# Substitutions in a minibinder against McpA

The target is the Cache domain of the methyl-accepting chemotaxis protein McpA from Pseudomonas putida.

Target sequence: NTIRQNIEASVQQSGALTASSVQNWMSGRILVLENLAQDIGQQGAGDTLAGLIEQPSYTRNFLFTYLGQANGEFTQRPDAQMPAGYDPRQRPWYGAAANAGQTVLTAPYQGAVGGLMVTIATPVKSKRNGELIGVVGGDVTLDTLVEIINSVDFGGIGHAFLADANGQVIVSPNKDQVMKNLKDIYPGSNLRVAAGMQDVTLDGQDRIISFAPVAGLPSAQWYIG

Starting binder sequence: MPMTKEELAQKIDELLYVNAGEPNGEKRGIDLFREALRSGFSYREVTAAHRAVFEAHRAARAQ

The two are predicted to dock like this:
Amino acid sequence: NTIRQNIEASVQQSGALTASSVQNWMSGRILVLENLAQDIGQQGAGDTLAGLIEQPSYTRNFLFTYLGQANGEFTQRPDAQMPAGYDPRQRPWYGAAANAGQTVLTAPYQGAVGGLMVTIATPVKSKRNGELIGVVGGDVTLDTLVEIINSVDFGGIGHAFLADANGQVIVSPNKDQVMKNLKDIYPGSNLRVAAGMQDVTLDGQDRIISFAPVAGLPSAQWYIG
Amino acid sequence: MPMTKEELAQKIDELLYVNAGEPNGEKRGIDLFREALRSGFSYREVTAAHRAVFEAHRAARAQ
Repeated sequence: NTIRQNIEASVQQSGALTASSVQNWMSGRILVLENLAQDIGQQGAGDTLAGLIEQPSYTRNFLFTYLGQANGEFTQRPDAQMPAGYDPRQRPWYGAAANAGQTVLTAPYQGAVGGLMVTIATPVKSKRNGELIGVVGGDVTLDTLVEIINSVDFGGIGHAFLADANGQVIVSPNKDQVMKNLKDIYPGSNLRVAAGMQDVTLDGQDRIISFAPVAGLPSAQWYIG
Repeated sequence: MPMTKEELAQKIDELLYVNAGEPNGEKRGIDLFREALRSGFSYREVTAAHRAVFEAHRAARAQ
């Protein structure tokens, strides 16, 4: 009926707007980090590295900005005391980018000196000889994602969460759901994380969910639901 | 019992600095994050607490 059709259209439109807002914000940070990687590749990981990394054009875009080198050295700005024996090559952001050979976005993880975050990471190759210097990373806080998502008004008839394609919840208004999988939150539901509208029963109540994909994210498939 | 701002800062310090390298650090970090949210802290407030502990350690190193 017309009331249901208006609710479905409103939910779908608000979800798509939220997904576009996340996409636009992340795309800007991806470009910044890739430019940093190119600069490091041109100048090398020598004496100028820390000065390059700490330039405000890079550091204002991330909580932490850093290079983990293939030899195990780590340079971060703002500088931090890392745990004893810290090896950047063993961190999720390093392996993901080095193995992919391109820019990646990590799943949320506990940072070594910060809180829960996602990292944009990209491999750095020397312009001189093409060898891998390391992986440059920039940390994005979850509160920034929450602000973008909460900026979209659902008119009091719904709310948005952010999940990956496997159903892991990254941001949710229900704080108990963060970092849990939708299949564990709603066991026995037929909920699928796939673009489009779904009529599902969650916790014994019929719901309408619109999954809007967040396009353009390297190595990540995020959805607004 | 809801966690206070002072307890959050203490637990962050224990997780990342005092007990750095202890097993299950990833799980313990996620659990602390959830506990803070249940206590009424916003995502921004948790990030700010982590930053405050980080800056305190930087200031101590500089001396």

All structures and binding outcomes here are computer predictions, not measurements.

## H to Q at position 50, R to S at position 61

The starting binder has no reliable placement on the target, leaving these helix 3 residues without assignable contacts. Does substituting them make a better or a worse binder?

Result: Neither; predicted binding stays comparably poor. The starting design remains the incumbent, the best design so far.

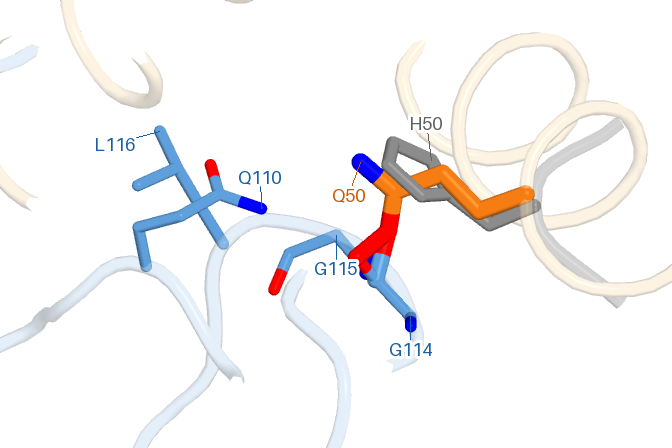
H (gray) to Q (orange) at position 50, with target Q110, G114, G115 and L116 in blue. Throughout, dashed lines are the polar contacts of just the one model drawn; some don't hold up in repeat predictions, and the text doesn't count them.

## K to R at position 5, V to I at position 18

With these conservative helix 1 substitutions, would the complex be more or less stable?

Result: About equally stable in the prediction, and still without a convincing placement. The incumbent stays.

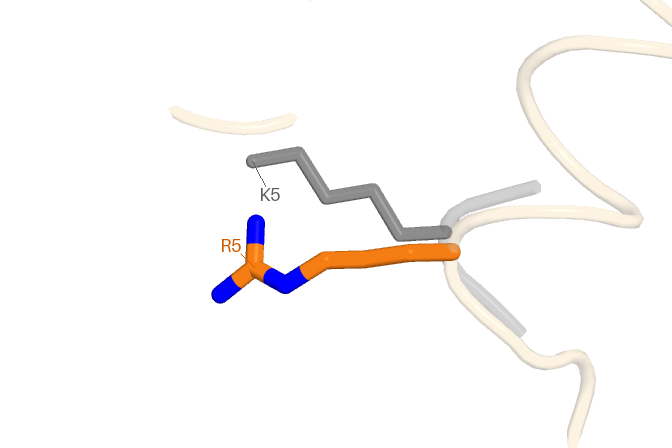
K to R at position 5, with no target residue nearby.

## F to Y at position 33

Can you say whether adding a hydroxyl to this helix 2 ring raises binding?

Result: It doesn't; predicted binding is flat. The candidate finds no dependable site and is set aside.

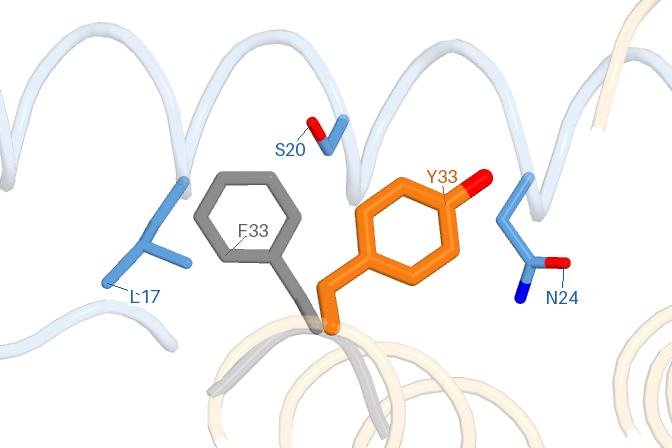
F to Y at position 33, with target L17, S20 and N24.

## Y to M at position 17

Is binding diminished when this helix 1 aromatic becomes a flexible methionine?

Result: No, predicted binding is just as poor as before. Placement remains uncertain, and Y17 stays.

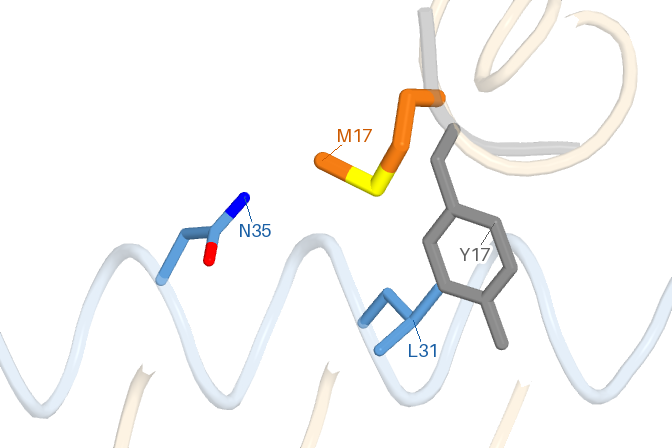
Y to M at position 17, with target L31 and N35.

## E to Q at position 26, R to Q at position 34, H to Y at position 50

This candidate removes two charges from helix 2 and enlarges a ring on helix 3. Would it improve on the unplaced incumbent?

Result: Yes, a predicted improvement, and it becomes the incumbent. Binder Q26 rests against target Q110 and hydrogen-bonds to its backbone, binder Q34 hydrogen-bonds to the backbone of target V178, and binder Y50 lies against target G114 and G115. Amides plausibly suit exposed loop backbone, while glycines leave room for a broad ring, but no single substitution can be credited.

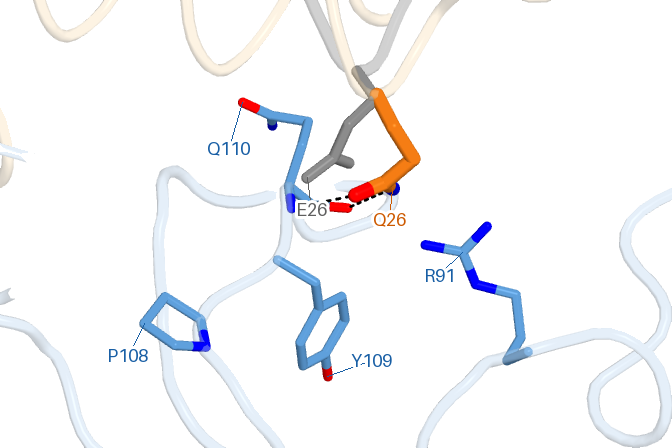
E to Q at position 26, with target R91, P108, Y109 and Q110.

## F to V at position 33, G to H at position 40, S to Q at position 42

Binder F33 sits against target L116, L142 and V178, while binder loop residues G40 and S42 graze target K175. Would these substitutions make the complex more or less stable?

Result: Less stable, as modelled, so the incumbent stays. The binder shifts, with its V33 meeting target S21, N24 and W25, and its H40 and Q42 making no lasting contact. Valine may be too small for the original hydrophobic patch, though the loop substitutions could contribute.

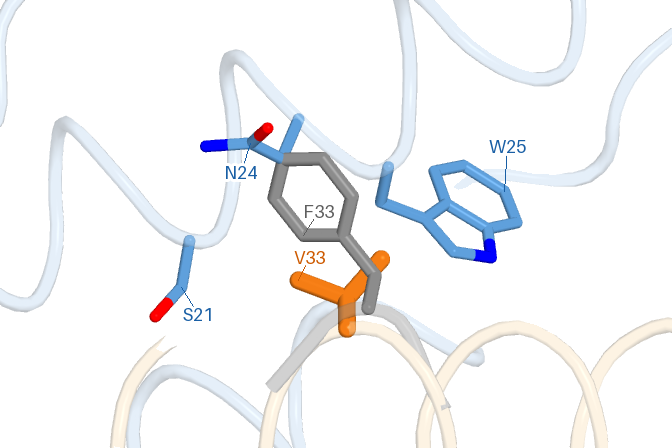
F to V at position 33, with target S21, N24 and W25.

## Q to R at position 34, Y to F at position 50

Binder Q34 bonds to the backbone of target V178, and binder Y50 covers target G114 and G115. Does restoring arginine while removing the ring's hydroxyl raise binding?

Result: It doesn't; predicted binding falls sharply, and both substitutions are dropped. No reliable placement remains, suggesting that the neutral amide, the hydroxyl or both matter.

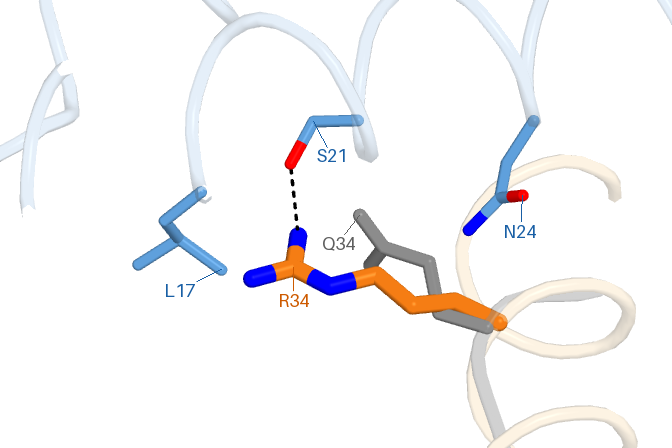
Q to R at position 34, with target L17, S21 and N24.

## F to E at position 41, R to H at position 44

The backbone of binder loop residue F41 hydrogen-bonds to target K175, and R44 on binder helix 3 forms a salt bridge with target E147. Is binding diminished in this candidate?

Result: Yes, greatly diminished in the prediction, with no credible docking. Histidine, shorter and mostly neutral, probably cannot maintain the salt bridge, and glutamate may unsettle the loop. The incumbent stays.

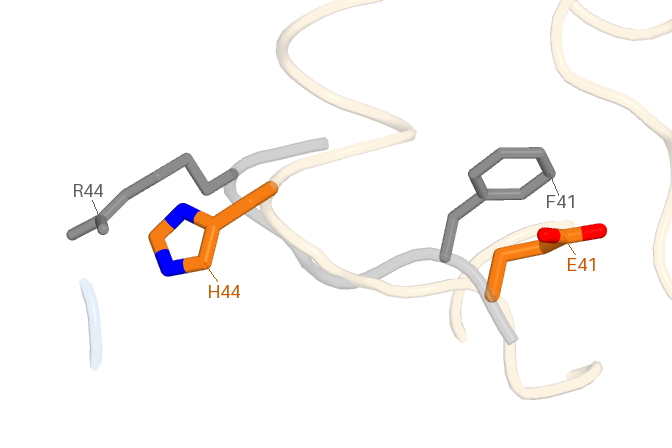
R to H at position 44 and F to E at position 41, with no target residue nearby.

## L to N at position 16, Q to D at position 26, T to V at position 47

L16 on binder helix 1 touches target V113, while binder Q26 and T47 hydrogen-bond to target Q110 and D143, respectively. Would swapping the incumbent for this candidate improve binding?

Result: No, a predicted setback, so the incumbent stays. Binder N16 still touches target V113 and bonds to Q110, but binder D26 only brushes target R91 and Q110, and binder L15 loses its contact with Q110. Binder V47 meets target T141 and D143 without a hydrogen bond. The losses may outweigh the new bond.

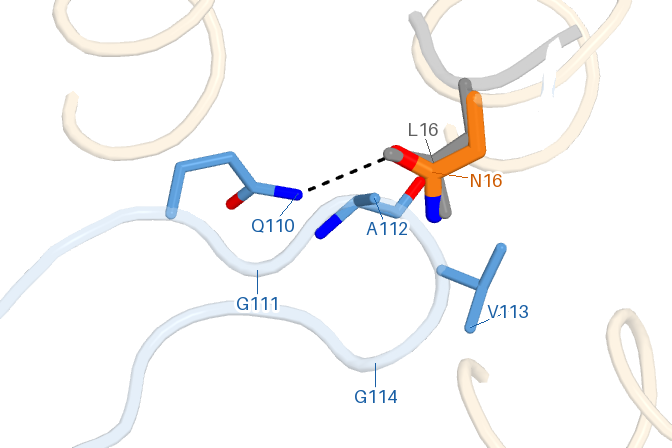
L to N at position 16, with target Q110 through G114.

## F to Y at position 33, on the current incumbent

Binder F33 now lies against target L116, L142 and V178. Does tyrosine make a better or a worse binder here?

Result: A better binder by prediction, and the new incumbent. Binder Y33 keeps target L116 and L142, while binder Y43 picks up target V178. This substitution makes no difference in the starting design, so its benefit probably depends on an already seated binder. The contacts show no specific role for the hydroxyl.

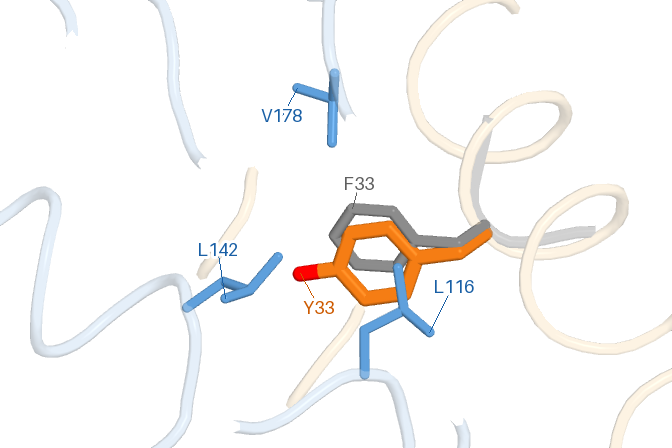
F to Y at position 33, with target L116, L142 and V178.

## L to H at position 16, Q to E at position 26, Y to F at position 33

Binder L16 touches target V113, binder Q26 bonds to target Q110, and binder Y33 meets target L116 and L142. Would substituting all three leave the complex more or less stable?

Result: Far less stable, as computed, with no trustworthy placement. Reverting position 33 presumably gives back its gain, and polarity at 16 or charge at 26 may add to the cost. The incumbent stays.

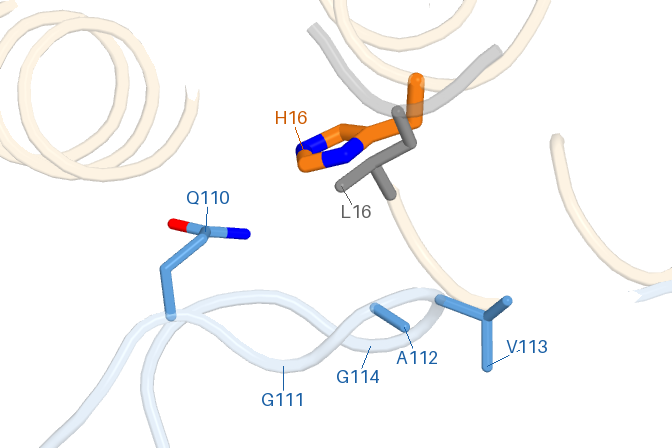
L to H at position 16, with target Q110 through G114.

## Y to V at position 33, R to L at position 51

Binder Y33 rests on target L116 and L142, while R51 on binder helix 3 skims target L63 and P78. Do aliphatic replacements raise binding?

Result: They don't; predicted binding drops steeply, and the incumbent stays. The candidate lacks a dependable placement. Valine again may underfill the patch, although the effect of position 51 cannot be separated.

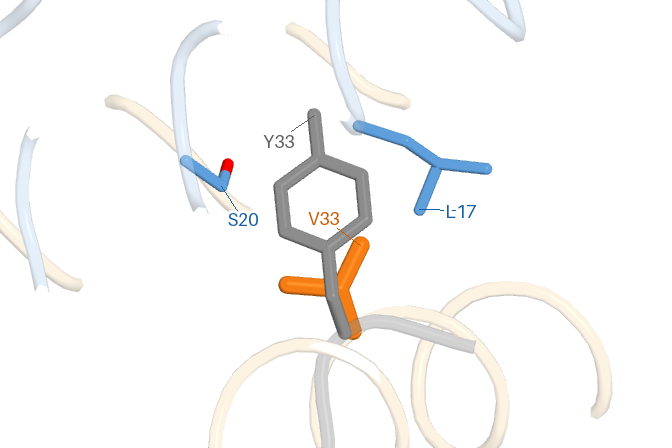
Y to V at position 33, with target L17 and S20.

## L to S at position 16

Binder L16 leans on target V113. Is binding diminished with serine there?

Result: Yes, predicted binding is diminished, so L16 stays. Binder S16 merely grazes target A112, while binder Y17 gains contacts with target Q81 and M82, including a hydrogen bond to the Q81 backbone. These apparently fail to replace leucine's hydrophobic contact.

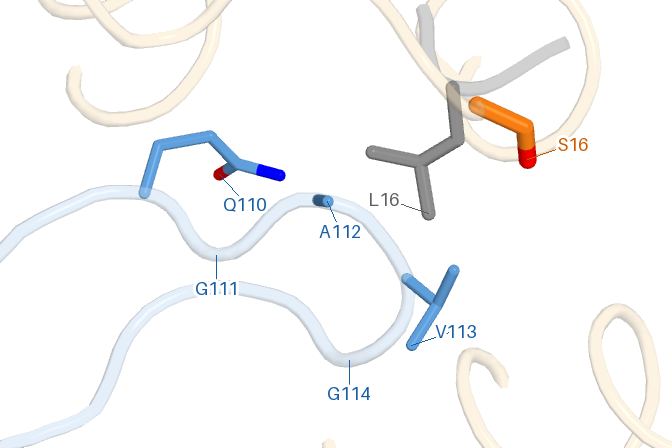
L to S at position 16, with target Q110 through G114.

## G to F at position 25, H to N at position 57

G25 on binder helix 2 scarcely reaches target Q110, and H57 on binder helix 3 has no persistent target contact. Would this candidate improve on the incumbent?

Result: Yes, a predicted improvement, and both substitutions carry forward. Binder F25 lies against target Q110 and A112, while binder N57 remains unengaged. Binder R61 trades a salt bridge with target D79 for a hydrogen bond to target Q81. The ring's added packing is a plausible cause, though it is not tested alone.

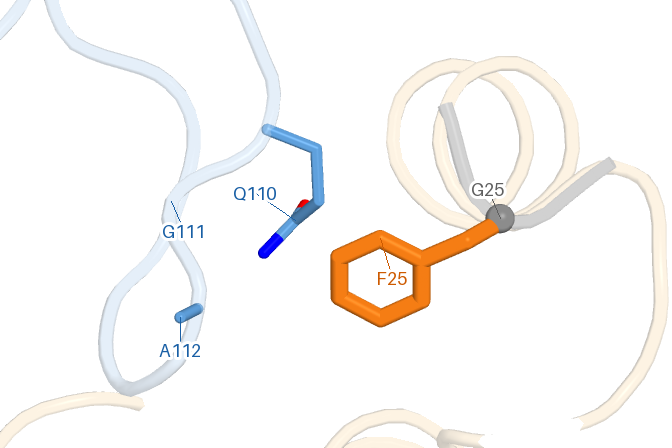
G to F at position 25, with target Q110, G111 and A112.

## L to Y at position 16, Y to W at position 33

Binder L16 meets target V113, and binder Y33 meets target L116 and L142. Does enlarging both make a better or a worse binder?

Result: A much worse binder in the prediction, with no reliable docking, so the incumbent stays. Either ring may be too bulky for its site.

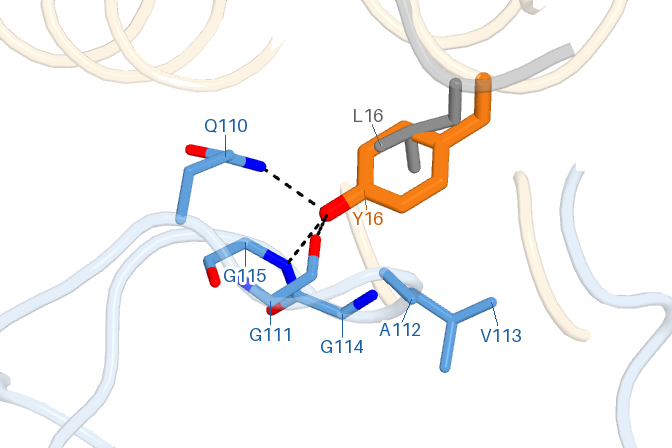
L to Y at position 16, with target Q110 through G115.

## What the predictions favor

The best design overall carries F25, Q26, Y33, Q34, Y50 and N57. It is predicted to bind far better than the start, with moderate confidence in its interface.

Final binder sequence: MPMTKEELAQKIDELLYVNAGEPNFQKRGIDLYQEALRSGFSYREVTAAYRAVFEANRAARAQ

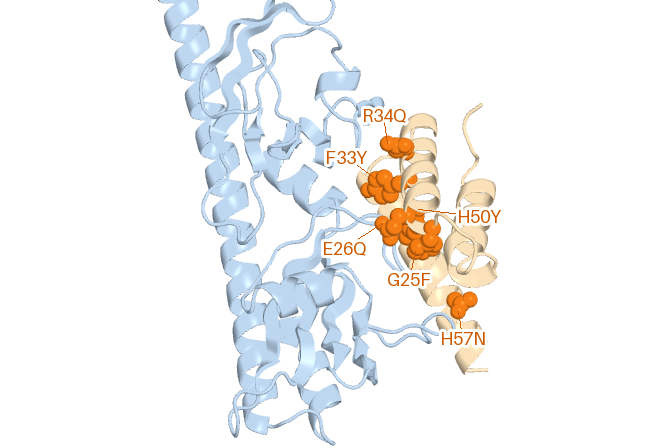
The final complex, with the target pale blue, the binder pale orange and substituted side chains as orange spheres.

Along the target loop from Q110 to L116, the predictions favor a binder with leucine at 16, a neutral amide at 26 and aromatic rings at 25 and 50. They favor tyrosine at binder position 33 against target L116 and L142, and glutamine at 34 for the backbone of target V178. Only the preferences at 16 and 33 rest on single substitutions.

On binder helix 3, the modelled interface uses positive R44 against target E147 and the T47 hydroxyl against target D143. Binder Y43 and F54, never varied, supply broad aromatic packing, while binder R58 and R61 hydrogen-bond to the target loop at D79 and Q81.

The predictions disfavor serine at binder position 16. On the less certain evidence of combined substitutions, they also argue against other polar or bulky residues at 16, acids at 26, valine or tryptophan at 33, and replacing Q34, F41, R44, T47 or Y50 in the ways tried here.